# Mutating a minibinder against a peptidase C39-like protein

The surface covered by the binder was a mostly helical patch on a peptidase C39-like domain-containing protein from Desulfovibrionaceae, where aromatic and aliphatic side chains lay among charged and polar ones. A 63-residue minibinder met it with two helices. All structures and binding effects described here were computed, and experiments would be needed to confirm them.

Target sequence: MQPFYQGKIDNFCAMYAVLNALQVLFNLGPLQARRIFNRTLSAQAADPEEFSRILEHRTDYTALVDFMLDDVRRHEFPALQVRAPFDANAGSEEVWETLRSCARPPMPLVSVFRFLRIAPPSEKPYVDHWTVGHYMDMEGLHFLDCSLEAGALYCLPYAKLTDAWRPLSREYVVIPPESVRILSHARSFGLPL

Starting binder: HKLEILKEQFPKLIQQLLKLFSKLLEGEIDDEDFEEELKKIIEELKKVLKKIREEEEEEEEEN

Computed backbone of the complex, before any changes:
Amino acid sequence: MQPFYQGKIDNFCAMYAVLNALQVLFNLGPLQARRIFNRTLSAQAADPEEFSRILEHRTDYTALVDFMLDDVRRHEFPALQVRAPFDANAGSEEVWETLRSCARPPMPLVSVFRFLRIAPPSEKPYVDHWTVGHYMDMEGLHFLDCSLEAGALYCLPYAKLTDAWRPLSREYVVIPPESVRILSHARSFGLPL
Amino acid sequence: HKLEILKEQFPKLIQQLLKLFSKLLEGEIDDEDFEEELKKIIEELKKVLKKIREEEEEEEEEN
């Protein structure tokens, strides 16, 4: 499966992550993707100050993702279910185990989340990006990522994942737990999430 | 008035942006042309939004 690619400009990565997650769950076509994307962008543009924050990478992208998912559930896919299982205090082990359990066949579950890449000794992330957790294997969690640029991450090994308050001595990844959204199809055989 | 003209420009640039994304999602534009056009629209949007903030601050000081 090929993602919808964002190009080099990363202002809208969170919106692309949602579209790619919907492609996994619902086999989303380009026409539906255009309607969803443009409807969300138009809603954000109704407030020019909020739109300015998107252009400056300062917006609350979690709120944008939530707006977009609710809008999609109402207009395109009423069967879409969304869970936000964590607050900011959840640990990376709990996040990892939840993402692993969601990656189990035959149920098509998919996650959307923010991740940060940090390269010590810098504490400032050099990547701050939104992606789709697609499936997991022995190498780790595989992403369906909209970026083809440097800093893209396509597979996250567990050993690289840590909490924001527990930095590692080598390059590591943080997933803000409150960013995690788990998407499912309501008709997905009654599996609880 | 300057502020009114700027506030009319913003939605026109948004319409251009929406059209550009539609072309990308439908495969009607390649990645290089998309990146060039997107840069132009984003820079124009940033300029217009900055001028709107500046004009609103000036009008508040005058009133």

At the outset, the binder's first helix ran from target P48 and F51, past L41 and F37, to R34. Its second helix touched target K8 and I9 at one end and E49, S52 and L55 at the other. Each variant was compared with the parent sequence, meaning the best design up to that point.

## E26V+I42Q+L49F

This combination was predicted to weaken binding. In the parent sequence, binder E26 formed a salt bridge with target R34, I42 lay against target I9 and L55, and L49 met target P48 and S52. The mutations removed a charge, made a hydrophobic contact residue polar and added bulk. The variant could not be placed reliably on the target, and no mutation could be singled out.

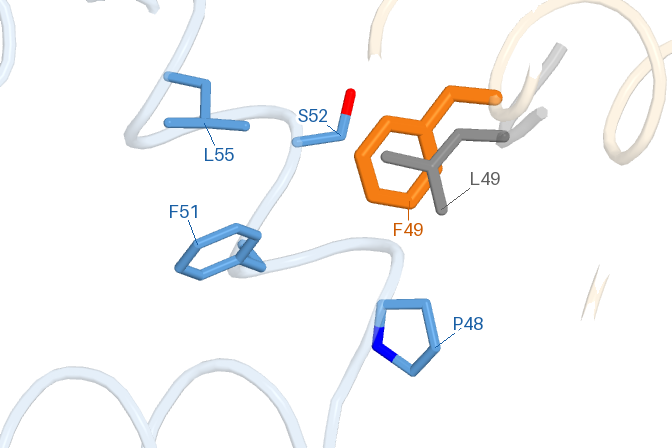
L49F near target P48, F51, S52 and L55, with the old side chain in gray, the new one in orange and target residues in blue. Dashes in these pictures mark polar contacts in a single prediction; the text follows the consensus of the predictions, so the two can differ.

## E35W

E35W was expected to reduce affinity. The binder's glutamate had rested on target G7 and K8 and hydrogen-bonded to the K8 backbone. A large indole may have been a poor substitute at this polar site, although the model gave no dependable pose in which to check.

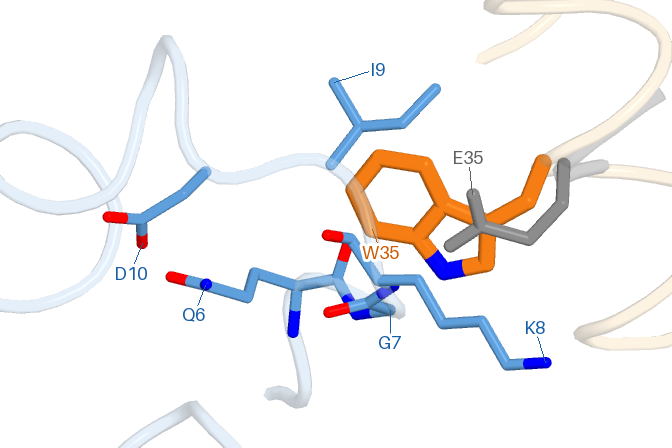
E35W laid onto the earlier design's pose, beside target Q6 through D10.

## I14L

The I14L variant was predicted to bind more weakly. Binder I14 had packed against target A45 and F51. Leucine has the same size and similar hydrophobicity but branches farther from the backbone, so shape may have mattered here. Its own position remained uncertain.

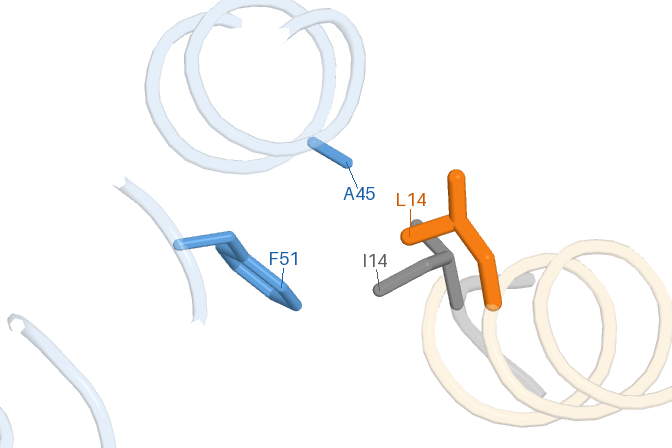
I14L with target A45 and F51.

## F10L+E35R+R53H

Together, these mutations were expected to hurt binding. Binder F10 had covered target A45, P48 and F51, E35 had bonded to the target K8 backbone, and R53 had paired with target E49 and hydrogen-bonded to S52. Losing a ring, reversing a charge near a lysine or shortening the arginine could each have contributed, but no trustworthy complex emerged.

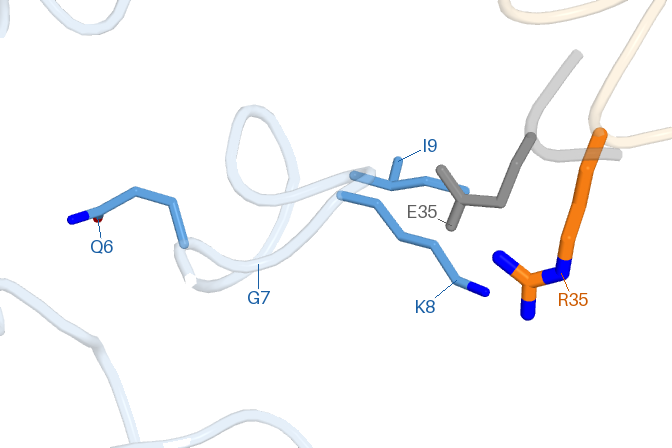
E35R beside target Q6, G7, K8 and I9.

## F34Y+L45K

This pair was predicted to destabilize the complex severely. Binder F34 had only grazed target Q6, whereas L45 sat against target L55. Putting a charge at a leucine-to-leucine contact was a plausible cost, though the added hydroxyl at position 34 could not be excluded, and the binding mode was unresolved.

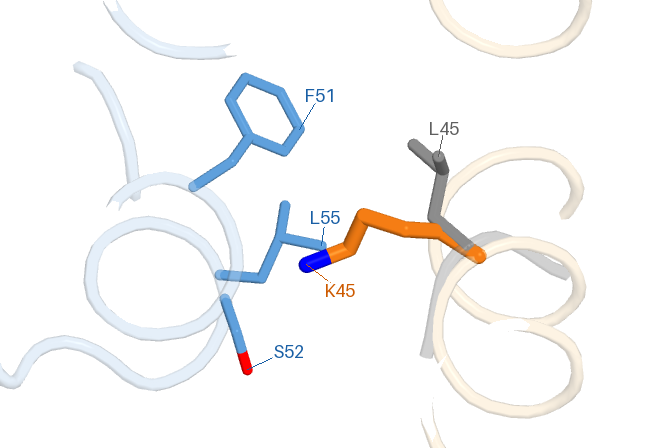
L45K laid onto the earlier design's pose, near target F51, S52 and L55.

## F21H

F21H was expected to enhance affinity. The binder's phenylalanine had touched target F12, Y16, F37 and L41. Histidine gave up L41 but stayed among the aromatic residues and added a hydrogen bond to Y16. Nearby, binder L24 gained contact with target Q6 and Y16, and binder L25 with Y16. A smaller, polar ring apparently suited a site that offered a tyrosine hydroxyl as well as flat surfaces. This variant became the parent sequence.

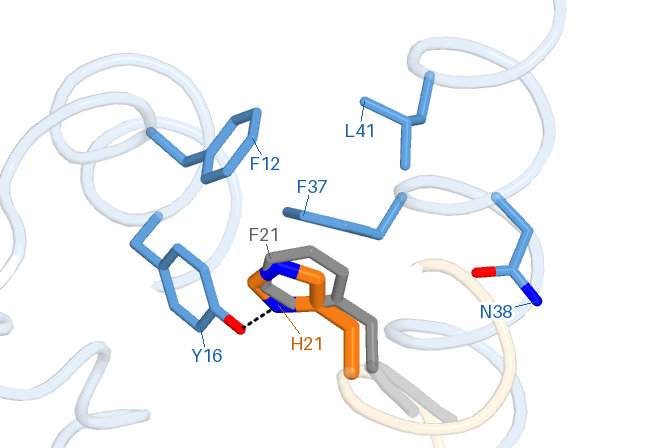
F21H among target F12, Y16, F37, N38 and L41.

## F10H+L25A+L45K

Predicted binding was much weaker with these mutations. Binder L25 had reached target F4, Y16, L19, A33, R34 and F37, a space that alanine could hardly fill. The other changes brought polarity to binder F10, by target P48 and F51, and charge to L45, by target L55. Hydrophobic packing was probably lost, but there was no reliable structure to show where.

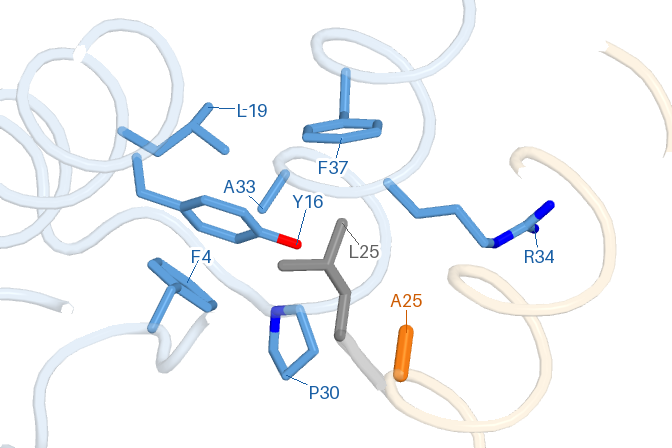
L25A with target F4, Y16, L19, P30, A33, R34 and F37.

## H21W

H21W was predicted to weaken binding. Like histidine, tryptophan hydrogen-bonded to target Y16 and touched F37, but it left F12 and extended toward L19, A33 and R34. Elsewhere, binder F34, I42 and R53 gained contacts with target Y5, I9 and E56, respectively. However, binder L17 lost target F51, and binder S22 lost both R34 and its hydrogen bond to N38. The larger ring may have displaced the first helix, and keeping the Y16 bond was evidently not enough.

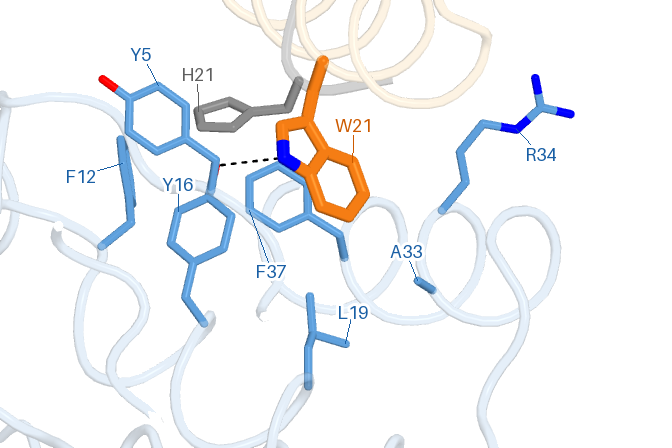
H21W with target Y5, F12, Y16, L19, A33, R34 and F37.

## I14R+F34Y+K46R

This variant was expected to lose a great deal of affinity and had no convincing pose. Arginine replaced binder I14 at the nonpolar surface of target A45 and F51, the harshest change chemically. Binder F34 had scarcely met the target, and K46R preserved the charge beside target L55. Their separate effects remained unknown.

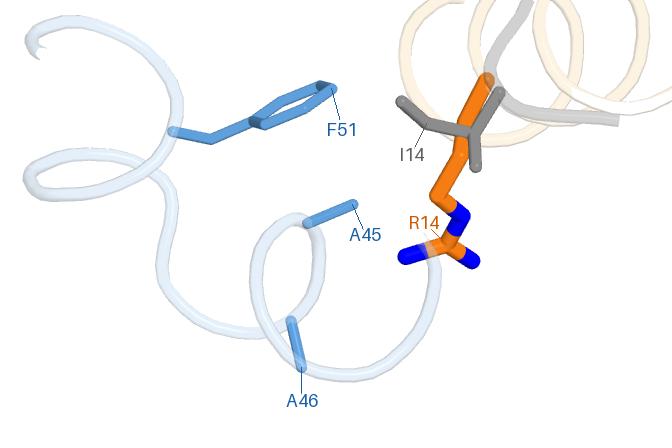
I14R near target A45, A46 and F51.

## L25I

L25I was predicted to leave binding about the same. Isoleucine retained the leucine's contacts with target F4, Y16, A33, R34 and F37 while exchanging L19 for P30. The site seemed to accommodate either branching pattern, and the parent sequence was kept.

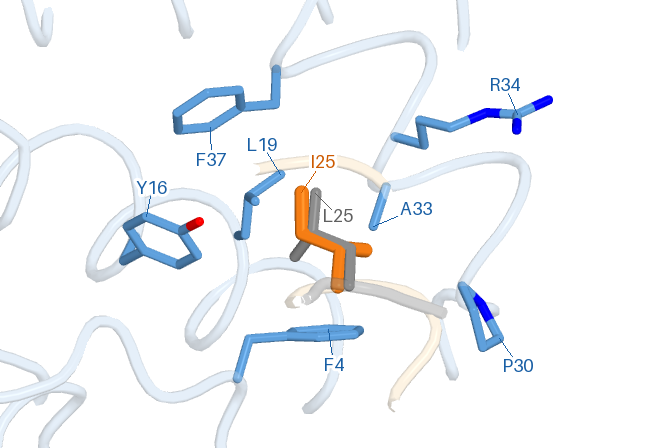
L25I among target F4, Y16, L19, P30, A33, R34 and F37.

## I14A+H21F+L38M

These mutations were predicted to hurt binding badly. Alanine shortened binder I14 at target A45 and F51, phenylalanine removed the group with which H21 bonded to target Y16, and flexible methionine replaced L38 against target I9. The reversal at position 21 undid an earlier predicted gain, but with the pose uncertain, its share of the loss was unclear.

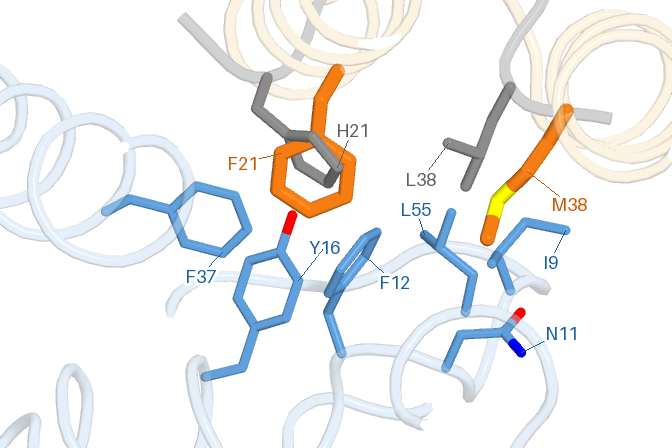
H21F and L38M with target I9, N11, F12, Y16, F37 and L55.

## E26S+L45D+R53Q

A large drop in affinity was expected for this combination, for which no complex was modelled with confidence. Binder E26 and R53 lost the charges that had paired with target R34 and E49, although R53 had also been close to the like charge of target R58. Aspartate replaced binder L45 against target L55. As in both L45K variants, a charge there accompanied a severe predicted loss, but it was never tested alone.

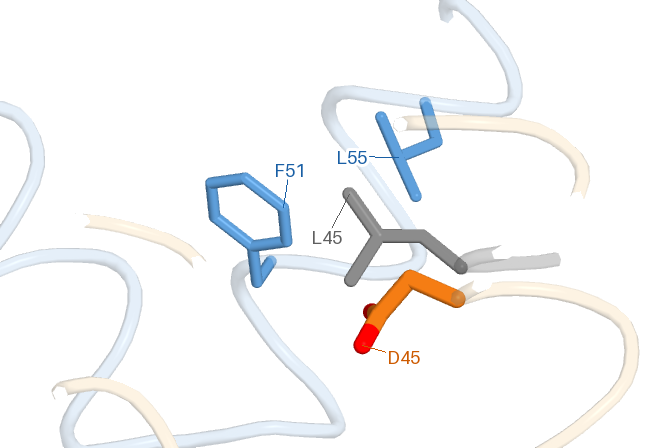
L45D laid onto the earlier design's pose, beside target F51 and L55.

## K39Q

K39Q made no appreciable difference to predicted affinity. Glutamine touched target I9 as the lysine had, and binder E35 gained a hydrogen bond to the I9 backbone. The positive charge appeared dispensable, but the parent sequence stayed as it was.

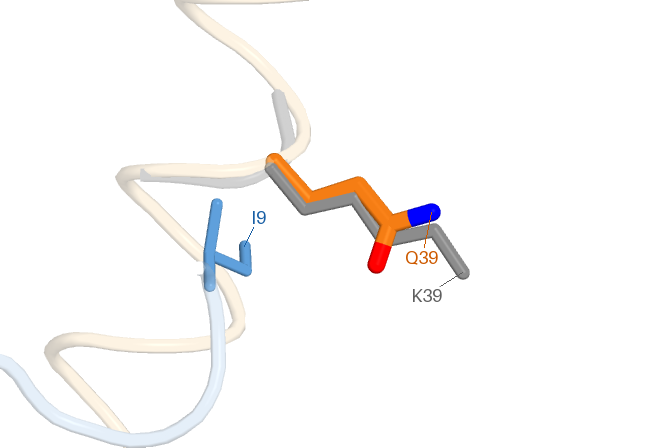
K39Q beside target I9.

## F10Y

The F10Y variant was predicted to bind more tightly. Tyrosine preserved the ring's packing on target A45, P48 and F51, and added a hydrogen bond to the A45 backbone. Its hydroxyl probably supplied a polar anchor without sacrificing the hydrophobic contact. Although binder R53 lost its salt bridge with target E49 in this model, F10Y was carried forward.

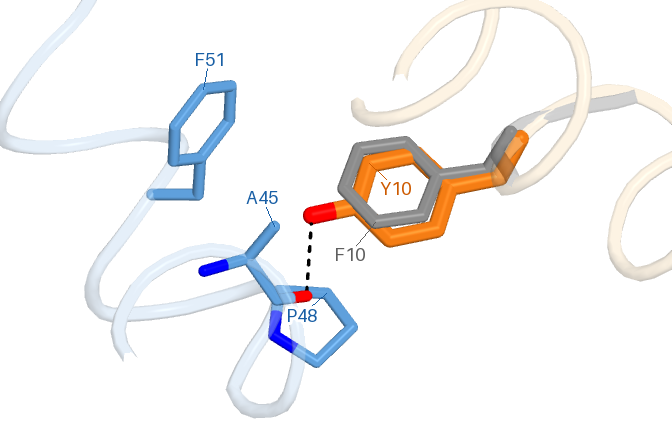
F10Y with target A45, P48 and F51.

## L18I+L45F+K46V

This set was predicted to destabilize the complex greatly. On becoming isoleucine, binder L18 kept target N38 but lost L41. Phenylalanine at position 45 reached target F51 as well as L55, while valine at position 46 touched target E56 instead of L55. Binder L25 also lost target L19. Trading hydrophobic partners for an acidic neighbor may have been costly, but the contacts did not clearly account for so large an effect.

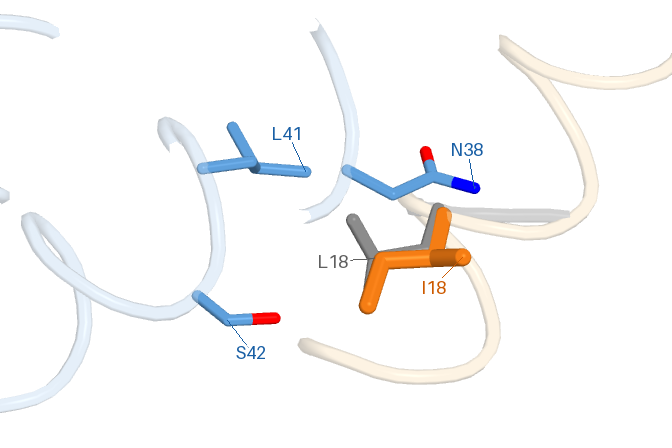
L18I near target N38, L41 and S42.

## L25I+K39Q

Combined on the parent sequence that now carried Y10, these mutations were expected to strengthen binding. Binder I25 gave up target L19 and picked up P30 and A33, while position 39 only brushed target I9 before and after. Target Y5 gained packing from binder L24 and F34 and a hydrogen bond from binder E35.

Each mutation had been about neutral alone, before F10Y. The predicted gain could therefore have come from their pairing or from the changed background. Both were retained.

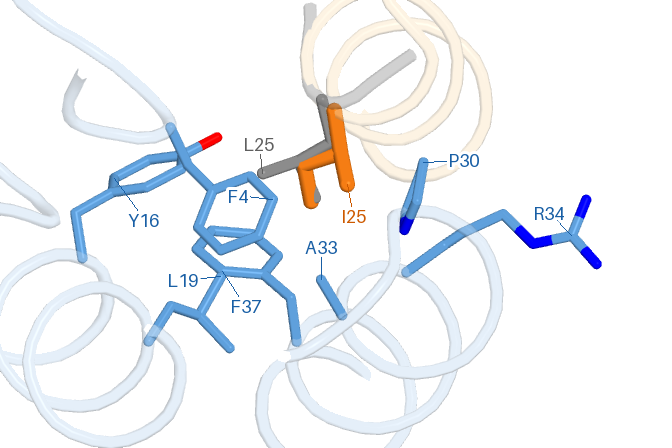
L25I with target F4, Y16, L19, P30, A33, R34 and F37.

## E8A+E26L+L49I

These mutations were expected to enhance affinity and were adopted. Binder position 8 had no steady target contact as either residue, and I49 met target P48 and S52 just as leucine had. Binder L26 gave up the salt bridge with target R34 but still packed on that residue and also reached P30 and L31. Meanwhile, binder L24, F34 and E35 lost their packing on target Y5.

The wider hydrophobic contact at position 26 offered a plausible explanation, though no variant isolated it. The salt bridge, at least, was not essential in this setting.

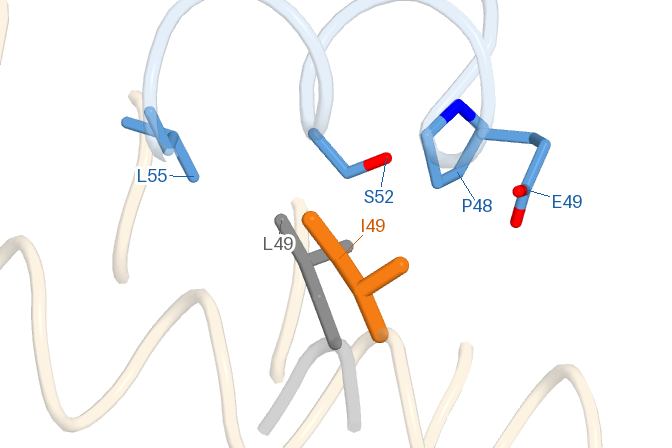
L49I beside target P48, E49, S52 and L55.

## The final design

The best design overall carried E8A+F10Y+F21H+L25I+E26L+K39Q+L49I. It was predicted to bind far more tightly than the starting binder, and its interface was modelled with confidence.

Final binder: HKLEILKAQYPKLIQQLLKLHSKLILGEIDDEDFEEELQKIIEELKKVIKKIREEEEEEEEEN

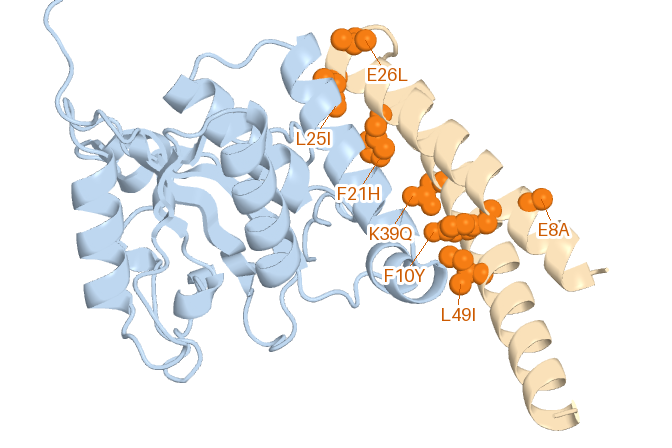
The final complex, with the target in pale blue, the binder in pale orange and side chains that differ from the start as orange spheres.

## What the predictions favored on this target

The clearest preferences were for rings that could both pack and hydrogen-bond: tyrosine at binder position 10, reaching the target A45 backbone, and histidine at 21, bonding to target Y16. Between them, binder I14, L17 and L18 covered target A45, F51 and L41, while binder S22 bonded to target N38. The best design finished this helix with branched hydrophobic residues, I25 and L26, around target P30 and R34.

On the second helix, the favored design kept binder E35 beside target K8, L38 on target I9, and I42, L45 and K46 on target L55. Binder I49 lay against target P48 and S52, and R53 again paired with target E49.

The predictions argued against tryptophan at binder positions 21 and 35, and against even the conservative change to leucine at 14. With less certainty, because the mutations came in groups, they also disfavored charge at positions 14 and 45 and trimming 14 or 25 to alanine.